The target was MAP/microtubule affinity-regulating kinase 3 RBAM_037570, from Bacillaceae.

Target sequence: MKRFFSENFFQNSENKKVLEDYPLIGKGKDGEVYLLTPNQCIKYFFEEETCKKELAAFQIGQVSPVIPRLHEYGDHYIVMEYVQGTSLASHIKTEKSLSAELTAAVLNMLDELKDLGFTRWDAEIRHILINEDGELKVIDHKRAFSSDARVPVKLLKGLEKYGLAAEFLTTVKKLDPSRYLEWQLHMQVSENPHM

Starting binder sequence: MESIRELIEEQIATLEFLRDNAADYVDDDEWDDEYFERAEKRAAESEDGTEEEAYIAYGPTSPVSLFEDEKEAQIDALEAILKAL

Predicted starting complex, target first:
Amino acid sequence: MKRFFSENFFQNSENKKVLEDYPLIGKGKDGEVYLLTPNQCIKYFFEEETCKKELAAFQIGQVSPVIPRLHEYGDHYIVMEYVQGTSLASHIKTEKSLSAELTAAVLNMLDELKDLGFTRWDAEIRHILINEDGELKVIDHKRAFSSDARVPVKLLKGLEKYGLAAEFLTTVKKLDPSRYLEWQLHMQVSENPHM
Amino acid sequence: MESIRELIEEQIATLEFLRDNAADYVDDDEWDDEYFERAEKRAAESEDGTEEEAYIAYGPTSPVSLFEDEKEAQIDALEAILKAL
């Protein structure tokens, strides 16, 4: 497959200007995301070390369906699958509910992340994407190995913003009682670490 | 009397605690509301809503995530110092 850029193309910061010909679809602290084709985007990283951390997670993640396809990379960039569809955040904002089927899919996604060895197997609800086939994809993996998650705190906080955390946890209790108990014990320790 | 290594390790542990509990230190409710309003505005300029979903997924870093990123960067710097010792 033909590459868009050579691996070191963006070591010269003037070459970033070539990306200005593509639609800018996102900009955050770590870099900018541009749309290259209808199903491929490029994340340009301001810092090479940040790119390296995210790339490591992407490379490991390619064995899992919940990680976007990796198409190309270099010192300051990653070209990945642009996931068509909607985020979990947009879904619950619109629907005001969370089905048992979607809850089960989210639990499976978390298990996939754990099975990849991602010790920080948590995600913001806006980074959990639902593609046009209803499959979950998760983005933003630069910190996949930086901590040892016990409870998906970011996910639960996002759900609570829409009043859906209790409903989600009730469904988790039904589908996987031992995981529910494990999460409850860790949340109690976190809120009141000890006496 | 603590060694330089021990002092750095204690600071790392503190930073890890702050990172792991970022939601307790940062309130992002107002930011999040403005964030969705900006995404809706981009959708109004895009006839198929593609810009809204892209902005939600790939758009600006949340205050909670910025706090976490700041603590991670501080941890990374201190770990680099430990490696050099």

All complexes described here were modeled, and all binding outcomes were predicted from them rather than measured.

## Design 1: F17Y

With F17Y in helix 1, the binder was predicted to bind more tightly than the starting sequence. Phenylalanine had made no consistent contact, whereas tyrosine brushed the target's S190 and P193. Elsewhere, the target's K157 gained a hydrogen bond to the backbone of binder V26 and a salt bridge with binder D28. The added hydroxyl may have suited this partly polar edge. This design became the template, the best sequence so far and the basis for further changes.

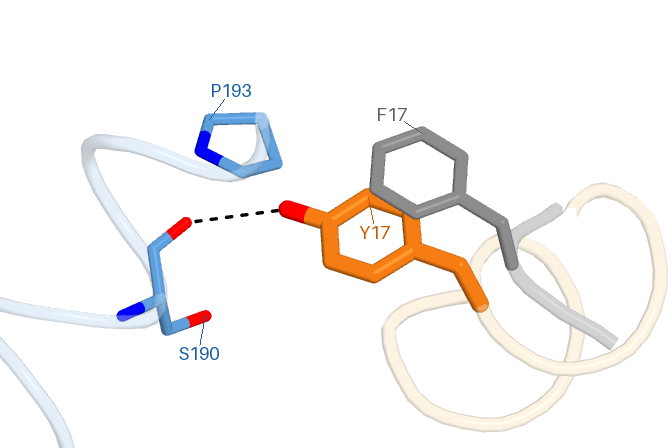
F17Y beside target S190 and P193, with the old side chain in gray, the new one in orange and target residues in blue. Dashes in these pictures mark polar contacts in a single prediction; the text goes by what most predictions agree on, which may be fewer bonds.

## Design 2: R19V, T61I and S65Q

Combining R19V, T61I and S65Q was computed to be strongly unfavorable, and no reliable complex emerged. In the template, R19 in helix 1 and loop residue T61 had hydrogen-bonded to the target backbone at S146 and K29, respectively, while the backbone of S65 in helix 4 bonded to target R143. Valine and isoleucine side chains cannot form hydrogen bonds, a plausible cause, but no change was tested alone.

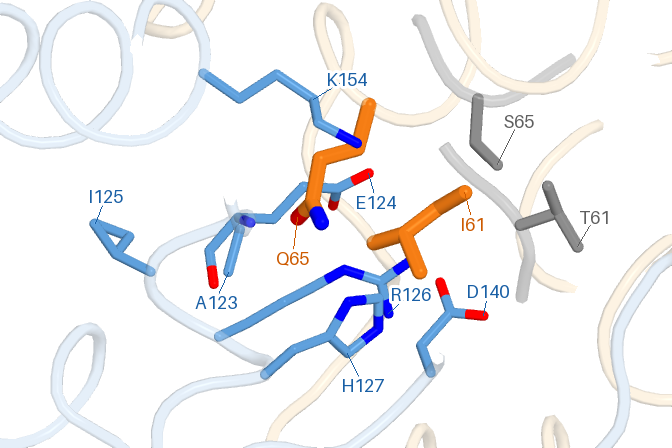
S65Q and T61I laid onto the template's pose, with target residues including E124, R126 and K154.

## Design 3: T50V

The loop change T50V was computed to be favorable. Threonine had only grazed target Y82, but valine packed against target P23 and I25. Exchanging a hydroxyl for a methyl group probably suited this nonpolar patch. Binder D48, A54 and Y55 also gained packing nearby, although the K157 contacts from design 1 and a salt bridge to target K29 were lost. V50 joined the template.

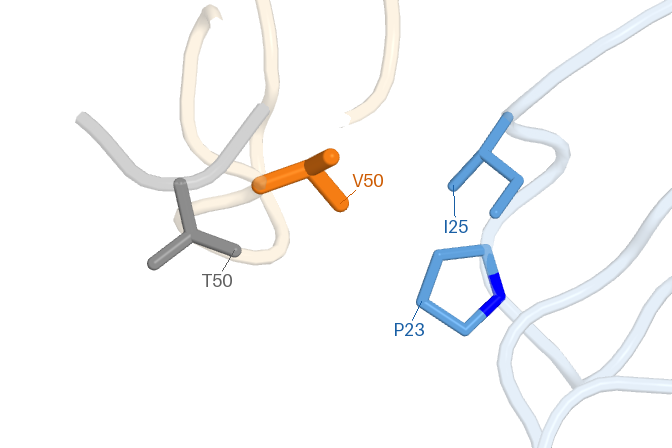
T50V near target P23 and I25, with the previous binder laid onto the new pose.

## Design 4: E72V

The E72V variant was predicted to bind far more weakly than the template. The glutamate, in helix 4, had rested against target S146, and with valine the binder could not be placed reliably. A short, branched side chain may have fitted both the helix and this polar surface poorly, though that contact alone hardly explained so large an effect.

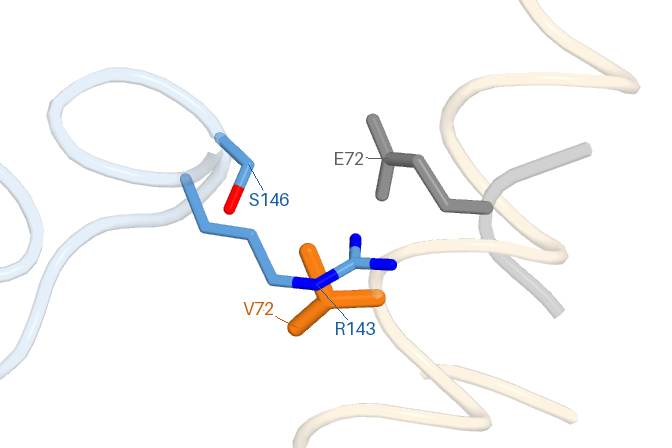
E72V superimposed on the template's pose, beside target R143 and S146.

## Design 5: D20K

Reversing a charge in helix 1 with D20K was computed to be highly unfavorable. Aspartate had made only glancing contact with target S147, yet the lysine variant had no dependable binding mode. The contacts did not account for this result, and the template kept D20.

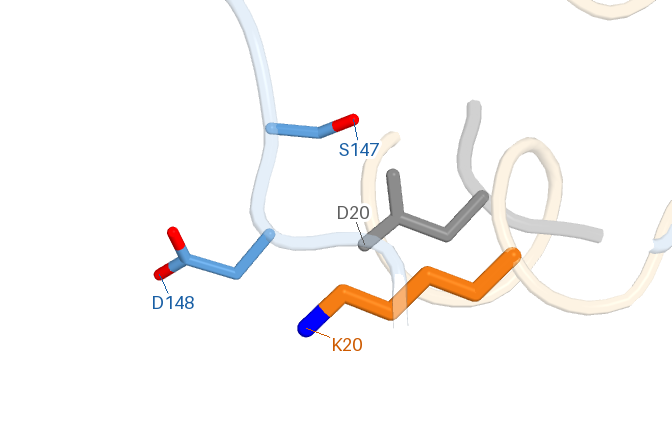
D20K placed on the template's pose, with target S147 and D148.

## Design 6: D28Y, L66Y and D69P

A binder carrying D28Y, L66Y and D69P was predicted to bind much more weakly, and its position on the target was uncertain. Loop residue D28 had formed a salt bridge with target K161. In helix 4, L66 had leaned on target K29, and D69 had paired with target K142 and R143. Removing acids from basic surroundings, or interrupting a helix with proline, could have been responsible.

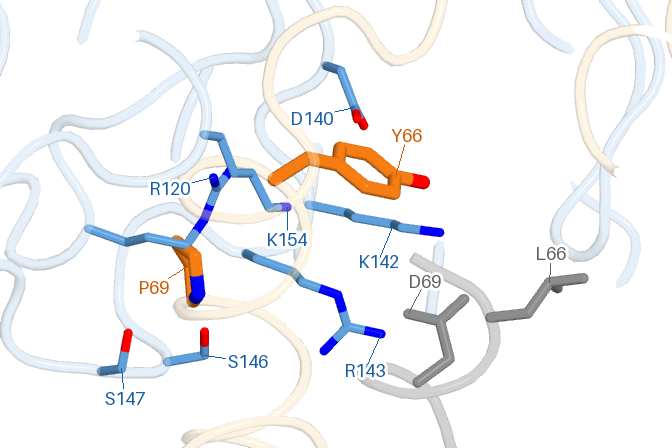
D69P and L66Y overlaid on the template's pose, with target residues including R120, K142 and R143.

## Design 7: E53N, A54M and Y58M

The helix 3 changes E53N, A54M and Y58M were together computed to be very unfavorable, giving no credible complex. Binder E53 had hydrogen-bonded to target S90 and the S87 backbone. Binder A54 and Y58 had both packed against target I25 and Y82, with Y58 also reaching V33 and I139. Shorter reach at 53, crowding at 54 or loss of the ring at 58 might each have disturbed this fit.

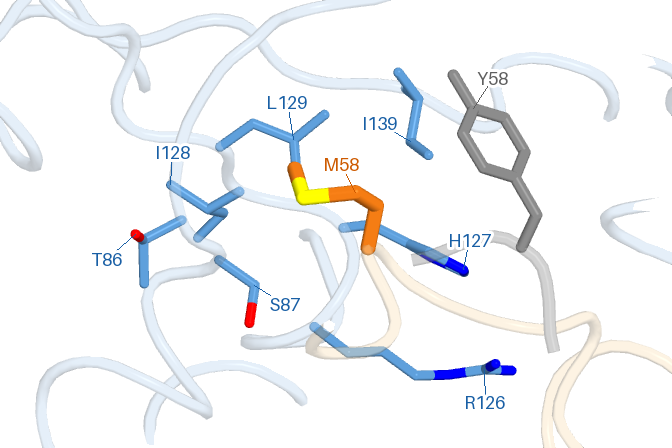
Y58M laid onto the template's pose, with target residues including T86, L129 and I139.

## Design 8: A57S, S65N and D69P

Far weaker binding was predicted for A57S, S65N and D69P, and no trustworthy pose was found. Binder A57 in helix 3 had lightly touched target R126, H127, L129 and I139, while S65 had hydrogen-bonded to target E124. As in design 6, proline displaced the acid that paired with target K142 and R143. That made D69P a reasonable suspect, although neither design isolated it.

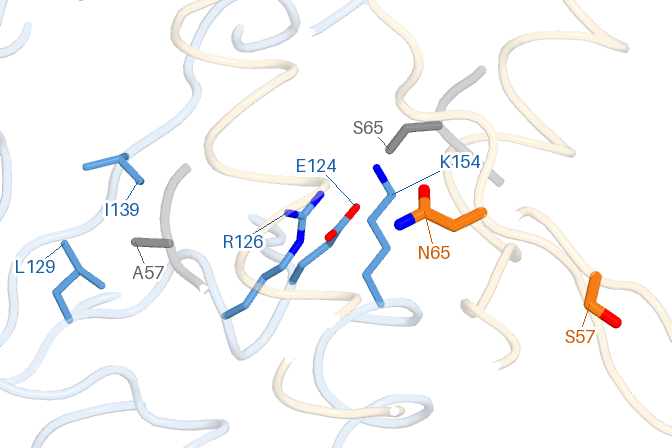
A57S and S65N on the template's pose, with target residues including E124, R126 and L129.

## Design 9: D24L

The D24L variant was predicted to bind more tightly. Aspartate at this helix 1 position had lacked a lasting partner, whereas leucine packed against target V153, probably covering nonpolar surface that an acid could not use. Nearby, binder D20 gained hydrogen bonds to target S147 and the D148 backbone. L24 was carried forward.

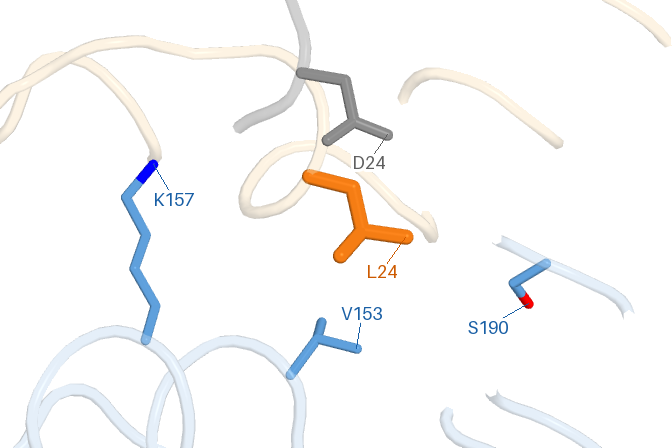
D24L with target V153, K157 and S190.

## Design 10: E68D

E68D, in helix 4, was computed to be strongly unfavorable. Glutamate had formed salt bridges with target R143 and K154, and the aspartate variant yielded no reliable complex. Because aspartate keeps the charge but is one methylene shorter, reach probably mattered here, though its lower helix propensity may also have contributed.

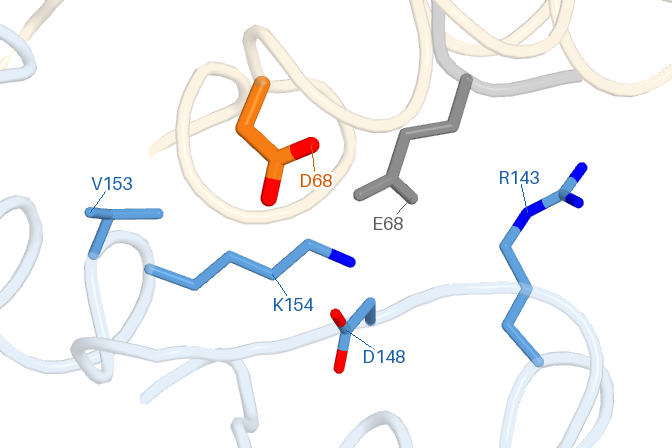
E68D superimposed on the template's pose, near target R143, D148, V153 and K154.

## Design 11: F36I

With F36I in helix 2, the binder was predicted to bind more weakly. Phenylalanine had lain against target A89 and K93, but isoleucine merely skimmed K93 and Y162. New salt bridges formed elsewhere, while another salt bridge and hydrogen bonds to target D148 and R126 disappeared. The broad ring probably covered this surface better, and F36 was retained.

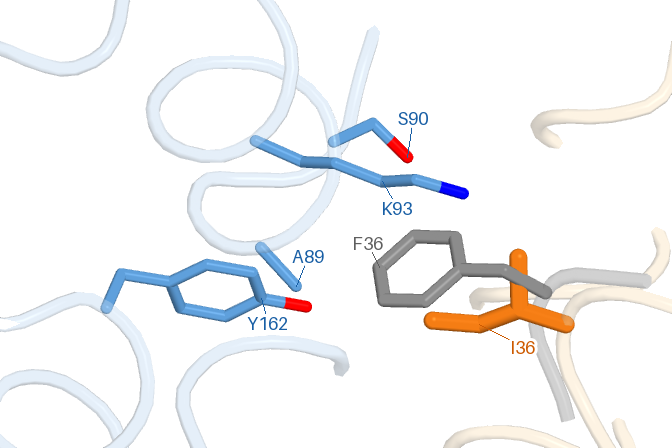
F36I beside target A89, S90, K93 and Y162.

## Design 12: W31Y, I56L and E72S

Together, W31Y, I56L and E72S were computed to be highly unfavorable, leaving the binding mode unresolved. The original residues, in helices 2, 3 and 4, had touched the target only lightly: W31 at R126, I56 at S87, S90 and R126, and E72 at S146. These contacts offered little explanation, although replacing E72 had also been costly in design 4.

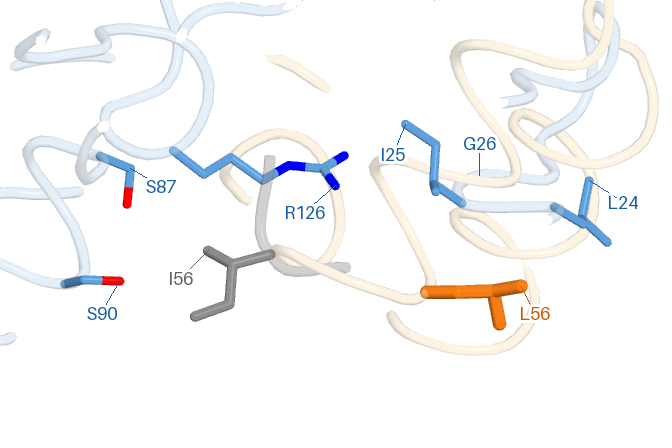
I56L placed on the template's pose, with target residues including S87, S90 and R126.

## Design 13: A54E

A binder with A54E in helix 3 was predicted to bind much more weakly. Like alanine, glutamate packed against target I25 and Y82, and it even added a hydrogen bond to Y82. However, binder R42 and G59 lost hydrogen bonds to target L24 and R126, respectively. Fitting a larger, charged group into a mostly nonpolar site probably cost more than the new bond returned.

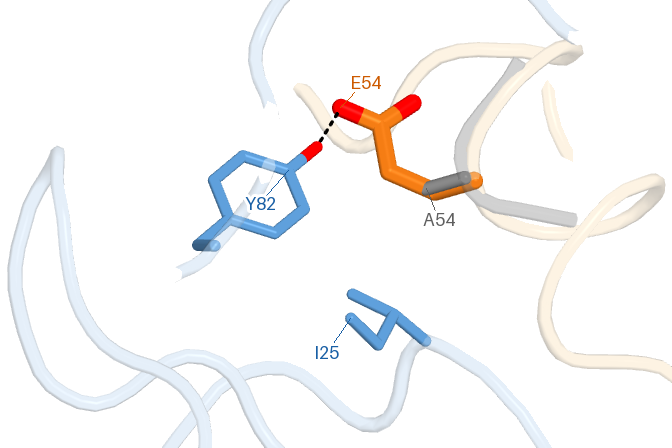
A54E with target I25 and Y82.

## Design 14: E16K, D28Q and E51T

The combination of E16K, D28Q and E51T was computed to be favorable. Neither glutamate had held a steady contact, but K16 in helix 1 now grazed target D148, and loop residue T51 grazed target Y82. Binder position 28 exchanged salt bridges with target K157 and K161 for a hydrogen bond to E124. Binder R19 gained a salt bridge with target D148, and D20 and L24 gained packing, although some backbone hydrogen bonds were lost. Less negative charge near D148 may have helped, but no single change could be credited. All three entered the template.

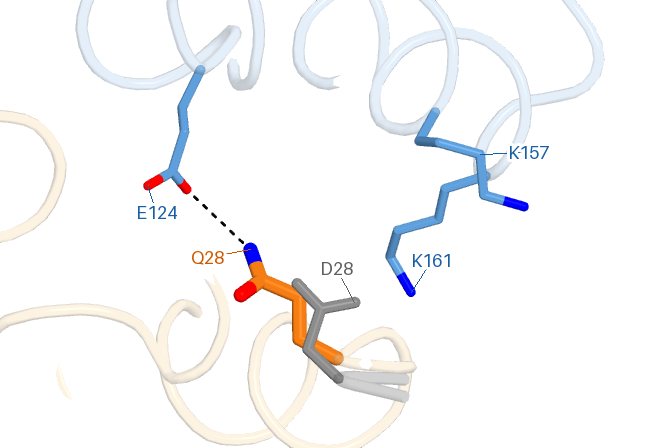
D28Q with target E124, K157 and K161.

## Design 15: D29Q, E53R and Y58W

Weaker binding was predicted for D29Q, E53R and Y58W. In helix 2, Q29 kept only a trace of aspartate's contact with target K161. Binder R53 bonded to the target's G85 backbone but gave up glutamate's hydrogen bonds to S87 and S90. Binder W58 still packed against target I25, V33 and I139, traded Y82 for M80 and made a backbone hydrogen bond with K27. The losses may have outweighed the gains, and the template was left unchanged.

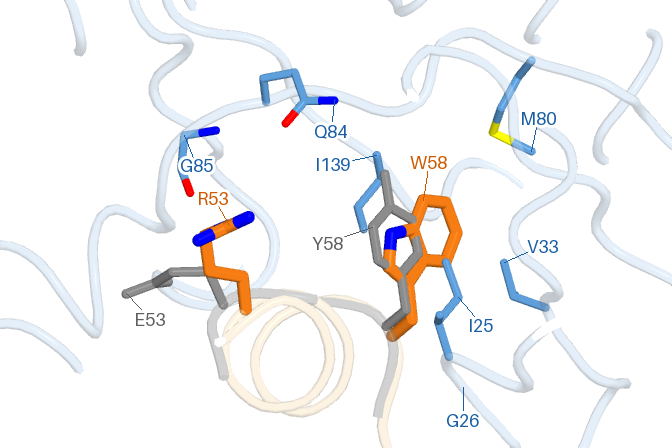
Y58W and E53R among target residues including I25, V33, M80, G85 and I139.

## The best design

Design 14 was the best overall. It carried E16K, F17Y, D24L, D28Q, T50V and E51T, had a confidently modeled interface, and was predicted to bind far more tightly than the starting binder.

Final binder sequence: MESIRELIEEQIATLKYLRDNAALYVDQDEWDDEYFERAEKRAAESEDGVTEEAYIAYGPTSPVSLFEDEKEAQIDALEAILKAL

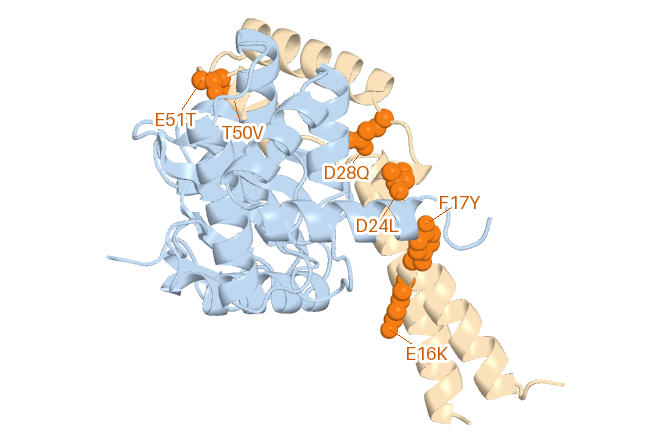
The whole final complex, with the target in pale blue, the binder in pale orange and side chains that differ from the start as orange spheres.

The predictions favored nonpolar side chains against the target's hydrophobic patches: valine at binder position 50 against P23 and I25, a small alanine at 54 against I25 and Y82, and leucine at 24 against V153. They also favored aromatic rings, with binder Y17 beside target S190 and F36 over target A89 and K93. Binder Y58 packed among target I25, V33, Y82 and I139, and E53 hydrogen-bonded to target S87 and S90, though neither was varied alone.

On the polar surfaces, the predictions favored keeping the binder's acids: a full-length glutamate at 68 near target R120 and K154, aspartate at 69 near K142 and R143, glutamate at 72 beside R143, and aspartate at 20 beside S147. They disfavored a larger, charged residue at 54, lysine at 20, a shorter acid at 68, valine at 72, loss of the ring at 36 and, less certainly, proline within helix 4.